Engineer: The target is the bacterial ribonuclease VapC: MTGVPAGLYLADTSAIARVRHEPVRAELTRLGKAGLLATCVVVDLEVLYSARTPAEYARTAALRAAGFVDLPPTPEIARRAREIQAMLARRSQHRAAGCPDILTAAIAEHYGAIVLHYDSDFDHIAAVSGLQTRWVVPRGSIS

The starting nanobody, numbered sequentially along its chain, is: DVQLQASGGGSVQAGGSLRLSCVASQNLPSNAVLGWYRQVPGSQRERVALIIRRYINYAGSVEGRFTISRDNAKNSIYLQMNNLKPEDSAVYYCRARSDDDYWGQGTQVTVSS

Structure prediction before any mutation:
């Protein structure tokens, strides 16, 4: 009941990629059963890139569409992504977060979603934006 | 605590329409994720429709037939269900998620062939 932060959790590729670790799998399963997981085009493209056959691609895409709420980009999100990178640049940090992370962050911020991740880039982005973030498991607790 | 009261279910012939209502006991935050889910016995609840700020998301199986809406003045969420099919038969639950996760008690929809 209590202790689950508000909104949807946009599961970044850095969290999805670590699902082989039991604590990560447990957290993703918990949020998924609660209907709280979201995705976006950036994460979808990164995750599906790893499919090795057309059949695997189609199956994975269908499973993701069923288990995740898609949060679409908008022109406002695109403008916001540029603003976020510019704010990072004023701190000499514009190279610390790449294009996918900034786009994912701008999407999550727009919809009030929490980025669920295992990538310190989101800490840098949160420092200059309204982004809410959460490490899928404590930083440093897995490789 | 917020309480959600779902109503509007019933029996209808295939091709018919129903309108579900969900009334909250208190104002819902503007950033709350609002929605309708449904469940048939022996299955997990499945998403039907969500309101995420200004974005509306539908499950593919209902898109074009169902419409979710909200009326903030009445603290209410609605689901207009048109062109109903027997596979839409389920208990429908409204949900409001903000700092806490609230569910309505459910309302039964039964669609006859």
């Amino acid at each position: 009941m209590t202790g689950v932060p508000a909104g949807l959790y946009l599961a970044d590729t850095s969290a999805i990629a670590r699902v082989r670790h039991e604590p990560v799998r447990a957290e993703l399963t918990r949020l998924g059963k609660a209907g709280l997981l979201a995705t976006c085009v950036v994460v979808d493209l990164e995750v599906l890139y790893s499919a090795r056959t057309p059949a695997e691609y189609a199956r994975t895409a269908a499973l993701r569409a069923a288990g995740f709420v898609d949060l679409p980009p908008t022109p406002e999100i695109a403008r916001r992504a540029r603003e976020i990178q510019a704010m990072l640049a004023r701190r000499s940090q514009h190279r610390a977060a790449g294009c996918p992370d900034i786009l994912t962050a701008a999407i999550a911020e727009h919809y009030g979603a929490i980025v669920l991740h295992y990538d310190s880039d989101f800490d840098h982005i949160a420092a200059v934006s309204g982004l809410q973030t959460r490490w899928v498991v404590p930083r440093g607790s897995i490789s | 605590d917020v309480q959600l009261q779902a109503s509007g279910g019933g029996s209808v012939q295939a091709g018919g329409s129903l309108r579900l209502s969900c009334v909250a006991s208190q104002n819902l935050p503007s950033n709350a994720v609002l929605g309708w889910y449904r469940q048939v016995p022996g299955s997990q609840r499945e998403r039907v429709a969500l309101i995420i700020r200004r974005y509306i998301n539908y499950a593919g199986s209902v898109e074009g037939r169902f419409t979710i809406s909200r009326d903030n003045a009445k603290n209410s969420i609605y689901l207009q269900m048109n062109n109903l099919k027997p596979e839409d038969s389920a208990v429908y639950y409204c949900r409001a998620r903000s700092d806490d996760d609230y569910w309505g008690q459910g309302t039964q929809v039964t669609v006859s062939s």

What is the site like?

Analyst: It combines loop residues, including Ala6 to Leu8, Gly35, Leu36 and Phe68 to Pro72, with helix residues such as Ala34, Ala65, His110 and Tyr111. All structures and binding effects here come from computation, not measurement. The starting nanobody has no reliable modelled placement.

Engineer: Is the I52W/R97L design predicted to bind more tightly than the start?

Analyst: Yes, more tightly. Trp52 in CDR2 now rests against target Gly7 and Leu8, and Leu97 in CDR3 against target Leu36. Both offer greasy surface to nonpolar partners, which plausibly helps the binder settle. This becomes the parent sequence.

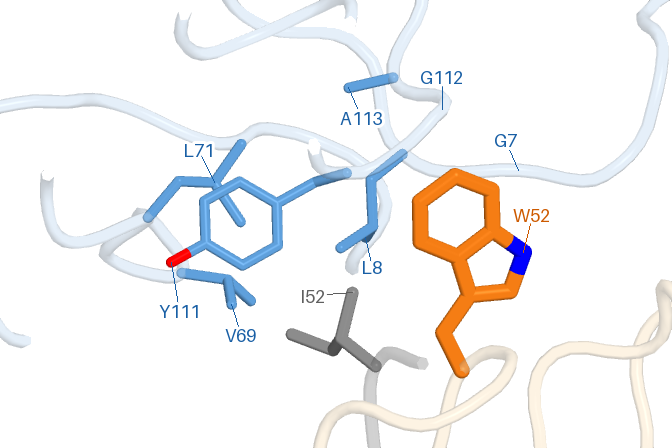
I52W near target Gly7, Leu8 and Tyr111, with the old side chain gray, the new one orange and target residues blue. Here and below, any dashes link polar atoms that lie close in one sampled model; a bond that most other predictions lack is treated as absent in the text.

Engineer: If we make W52I/L97I/S98G, do we lose predicted affinity?

Analyst: No, we gain a great deal. The pose shifts, and the restored Ile52 meets target Leu8 and Tyr111. Ile97 adds target Ala6 and Gly7 to Leu36, while Gly98, like the serine, only grazes Ala6. Binder Val33 reaches target Leu8, binder Leu50 reaches target Val69, and binder Arg53 hydrogen-bonds to the target's His110 backbone. The smaller residue at 52 may allow closer seating, though no mutation is isolated. All three carry forward.

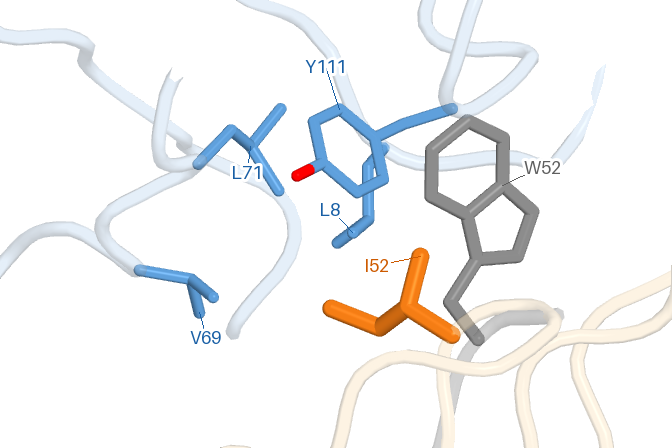
W52I among target Leu8, Val69, Leu71 and Tyr111, with the old binder laid onto the new pose.

Engineer: How does Y55I/N57Y/R95L compare with the parent sequence in predicted affinity?

Analyst: It falls far short, and cannot be placed reliably. In CDR2, Tyr55 lay against target Pro72 and Tyr111 and hydrogen-bonded to the Asp70 backbone, while Asn57 touched target Val69. Arg95 in CDR3 bonded to the target's Ala34 backbone. Isoleucine and leucine side chains cannot make such bonds, which may contribute.

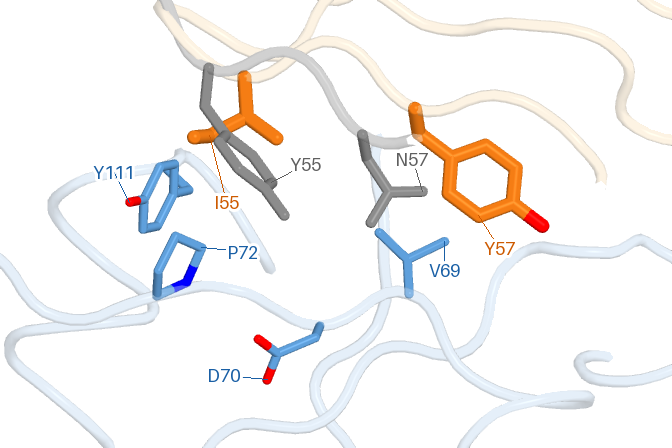
Y55I and N57Y beside target Val69, Asp70, Pro72 and Tyr111.

Engineer: What is the predicted binding consequence of R53P/Y55K/D99E?

Analyst: Decline, a large one. Pro53 in CDR2 still touches target Tyr111 but lacks arginine's bond to His110, which binder Arg54 now engages. Lys55 keeps target Pro72 and Tyr111 without the Asp70 bond. Glu99 in CDR3 skims target Ala6 as the aspartate did. Binder Leu50 loses target Val69 and binder Ile52 loses Tyr111, suggesting a poorer CDR2 fit.

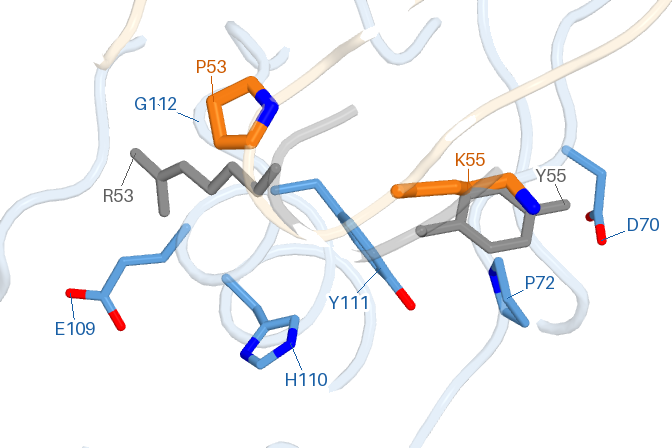
R53P and Y55K near target Asp70, Pro72, His110 and Tyr111.

Engineer: Does R53G/Y55Q/N57Q bind more tightly than the parent sequence in the model?

Analyst: No, far less tightly. Gly53 loses the bond to target His110 and hardly reaches Tyr111. Gln55 keeps only target Pro72, and Gln57 trades Val69 for a bond to the Asp70 backbone. Binder Arg47 and Arg95 gain bonds to the target backbone, but binder Ile52 leaves target Leu8 and binder Ile97 leaves Ala6. The new hydrogen bonds apparently cannot replace the lost nonpolar contact.

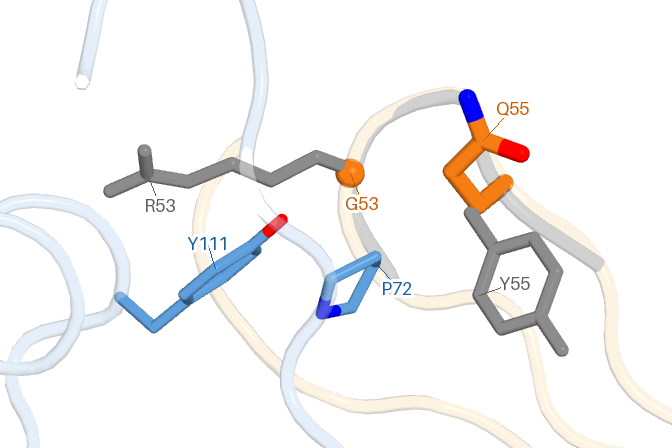
R53G and Y55Q near target Pro72 and Tyr111, with the old binder laid onto the new pose.

Engineer: Would Y55E/D100Q cost predicted affinity?

Analyst: Yes, it falls steeply. Glu55 still meets target Pro72 and Tyr111 but loses the Asp70 bond, and binder Ile52 gains target Leu71. Position 100 in CDR3 stays marginal, brushing target Ala6 but no longer Met1. Replacing a ring with a negative charge near Asp70 is the likelier problem.

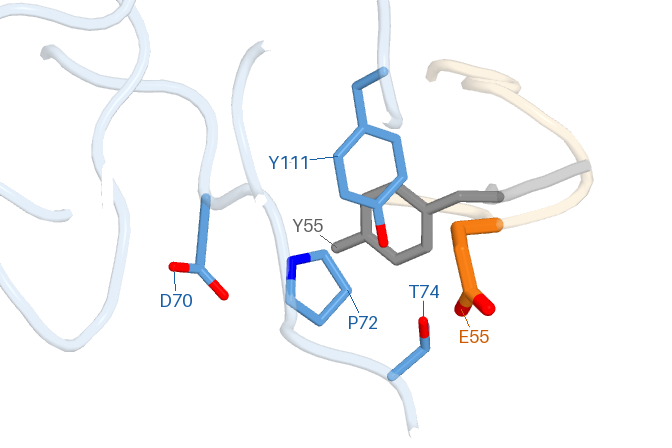
Y55E beside target Asp70, Pro72 and Tyr111.

Engineer: Where does Y55N/I97V/D99Q stand against the parent sequence?

Analyst: Its predicted affinity is far lower. Asn55 retains target Pro72 and Tyr111 without the Asp70 bond. Val97 keeps isoleucine's partners, Gln99 still skims target Ala6, and binder Ile52 adds target Leu71. The contacts hardly explain so large a drop, though smaller side chains at 55 and 97 may bury less surface.

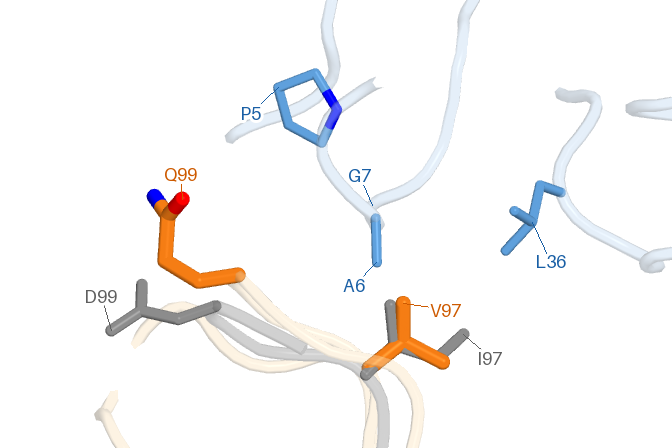
I97V and D99Q near target Ala6, Gly7 and Leu36.

Engineer: Give me a verdict on the predicted effect of R53W/N57L/D99Y on binding.

Analyst: Decline, and severe, with no dependable binding position left. Arg53 had engaged target His110 and Tyr111, Asn57 had touched Val69, and Asp99 had grazed Ala6. Tryptophan may be too bulky and rigid to imitate arginine, but any of the three could be responsible.

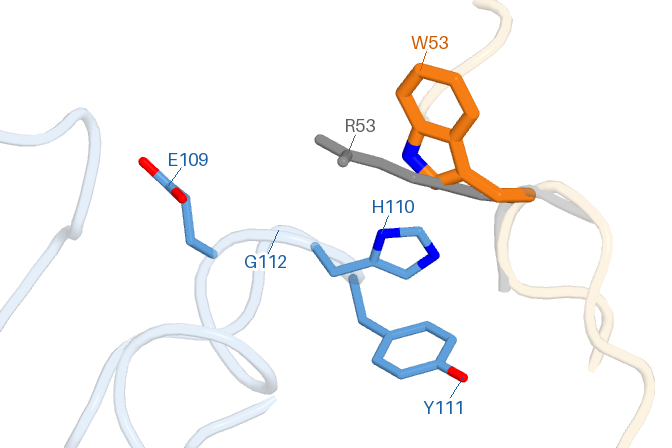
R53W near target His110 and Tyr111, with the variant laid onto the earlier design's pose.

Engineer: Should we expect R53I/Y55F/D100N to bind more tightly?

Analyst: No, much less tightly, and its placement is uncertain. Phe55 keeps the ring but lacks tyrosine's hydroxyl, and Ile53 has no side-chain donor, so the bonds to target Asp70 and His110 are probably both forfeited. Asp100 had been only peripheral. A ring at 55 is not enough in this combination.

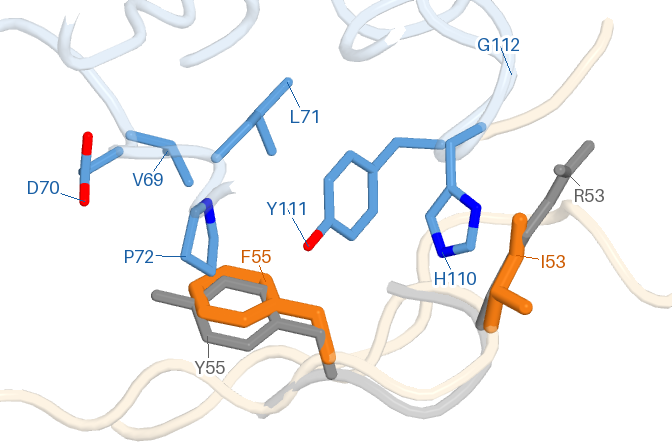
R53I and Y55F near target Asp70, Pro72, His110 and Tyr111.

Engineer: If we make A32Y/V33I/Y55H, does the model lose affinity?

Analyst: No, it gains. In CDR1, neither residue at 32 makes lasting target contact, while Ile33 offers target Leu8 a larger nonpolar group than valine did. His55 keeps a ring against target Pro72 and Tyr111, so far as they go replacing tyrosine, but drops the Asp70 bond, which therefore seems dispensable. The binder's framework Arg47 bonds to the target's Ala65 backbone, and binder Ile52 adds target Leu71, although binder Ile97 loses Leu36. Credit cannot be divided, and all three join the parent sequence.

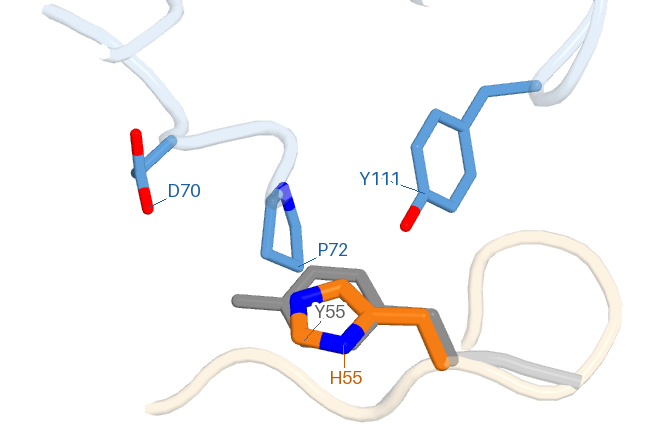
Y55H beside target Asp70, Pro72 and Tyr111.

Engineer: How does L50I/N57D/D100N compare with that parent sequence?

Analyst: It falls short in predicted affinity. In CDR2, Ile50 only brushes target Val69, where leucine sat firmly. Asp57 keeps Val69 but brings negative charge near target Asp70. Either could outweigh binder His55's new bond to the Asp70 backbone. Position 100 still just skims target Ala6.

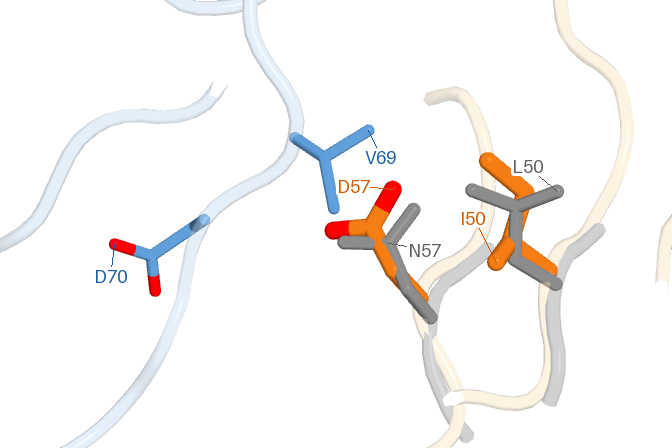
L50I and N57D beside target Val69 and Asp70.

Engineer: What verdict describes predicted binding after L50Y/D100T?

Analyst: Decline, by a wide margin. Tyr50 keeps target Val69 and bonds to the Asp70 backbone, binder Arg53 settles against target His110, and Thr100 stays peripheral. However, binder Ile52, Asn57 and Ile97 lose target Leu8, Val69 and Ala6, respectively. The bigger ring may wedge the surfaces apart.

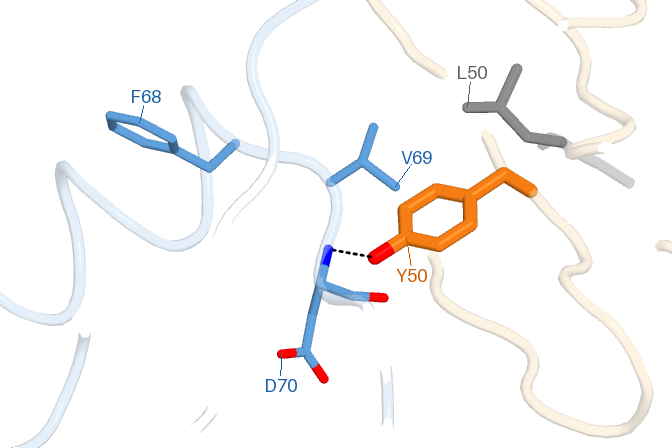
L50Y beside target Phe68, Val69 and Asp70.

Engineer: Is L50I/R53P/R95K computed to bind more tightly?

Analyst: No, far more weakly. Ile50 holds target Val69 this time, and Lys95 preserves the bond to target Ala34. Pro53 loses the His110 bond and most contact with Tyr111, making it the leading suspect. Binder Ile33, Arg47 and Arg54 find new contacts, but Arg47 loses its bond to target Ala65 and binder Ile52 leaves target Leu71.

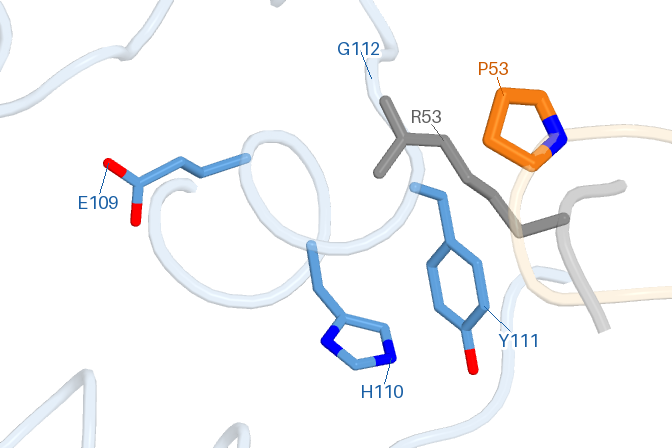
R53P near target His110 and Tyr111.

Engineer: Do we give up predicted affinity with I97T/G98F?

Analyst: Yes, a lot. Ile97 sat against target Ala6, whereas the more polar Thr97 only brushes Ala6, Gly7 and Leu36. Phe98 replaces glycine's slight touch on Ala6 with a backbone-to-backbone bond to target Gly7. Losing hydrophobic surface or glycine's flexibility may cost more than that bond provides.

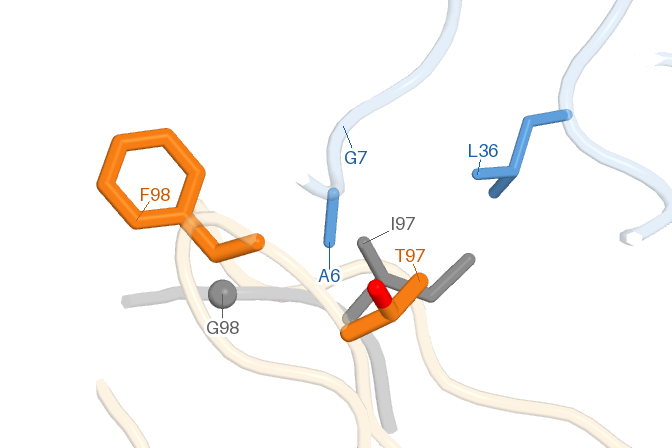
I97T and G98F near target Ala6, Gly7 and Leu36.

Engineer: How does the predicted affinity of I52M/N57I compare?

Analyst: It is far below the parent sequence's. Met52 keeps target Leu8, Leu71 and Tyr111, but Ile57 only skims Val69 through Pro72, where asparagine rested on Val69. Binder Arg53 loses target His110 and Tyr111, with binder His55 taking over His110. Binder Arg47 swaps its bond to target Ala65 for contact with Val69. Changed side-chain shapes seem to unsettle the neighbours.

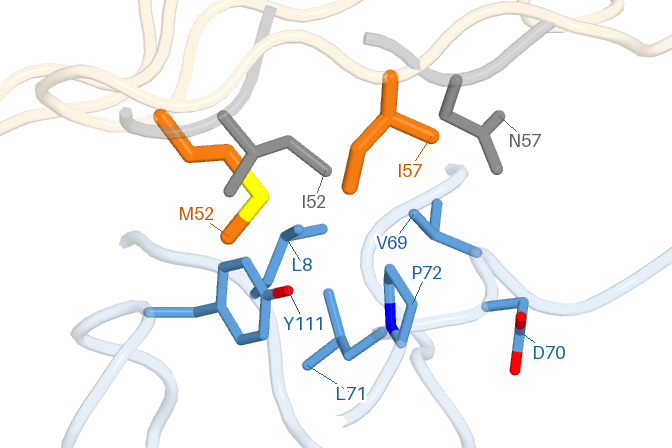
I52M and N57I among target Leu8, Val69, Leu71 and Tyr111.

Engineer: What does R95F/D99F/D101E do to predicted binding?

Analyst: Decline, a steep one, leaving no trustworthy placement. Phenylalanine cannot reproduce Arg95's bond to the target's Ala34 backbone. The CDR3 aspartates at 99 and 101 only grazed target Ala6, so position 95 is a plausible cause, though unproven.

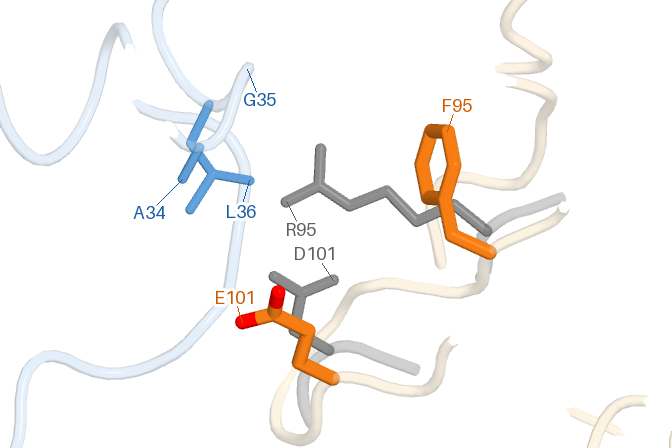
R95F and D101E near target Ala34, Gly35 and Leu36.

Engineer: Which design is best overall?

Analyst: The one carrying A32Y/V33I/Y55H/R97I/S98G relative to the start. It has far better predicted binding and a confidently modelled interface: DVQLQASGGGSVQAGGSLRLSCVASQNLPSNYILGWYRQVPGSQRERVALIIRRHINYAGSVEGRFTISRDNAKNSIYLQMNNLKPEDSAVYYCRAIGDDDYWGQGTQVTVSS

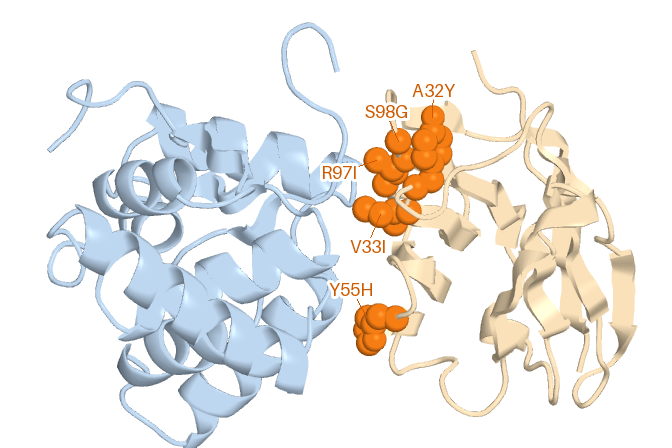
The final complex, with the target pale blue, the binder pale orange and side chains differing from the start as orange spheres.

Engineer: What does this target want from a binder?

Analyst: The predictions favor aliphatic side chains on its nonpolar patches: binder Ile33 on target Leu8, Leu50 on Val69, Ile52 on Leu8, Leu71 and Tyr111, and Ile97 on Ala6, next to a flexible Gly98. They favor a ring with a polar group, histidine or tyrosine, at binder position 55 against target Pro72 and Tyr111, and a small neutral Asn57 by target Val69. Binder Arg47, Arg53 and Arg95 supply long hydrogen-bond donors to the target backbone at Ala65, His110 and Ala34.

Mutations came in groups, so individual preferences are inferences. Still, the predictions argue against replacing Arg53, putting nonpolar residues at 95, adding bulk at 50 or 52, placing acids near target Asp70, or trading close nonpolar contact for extra hydrogen bonds.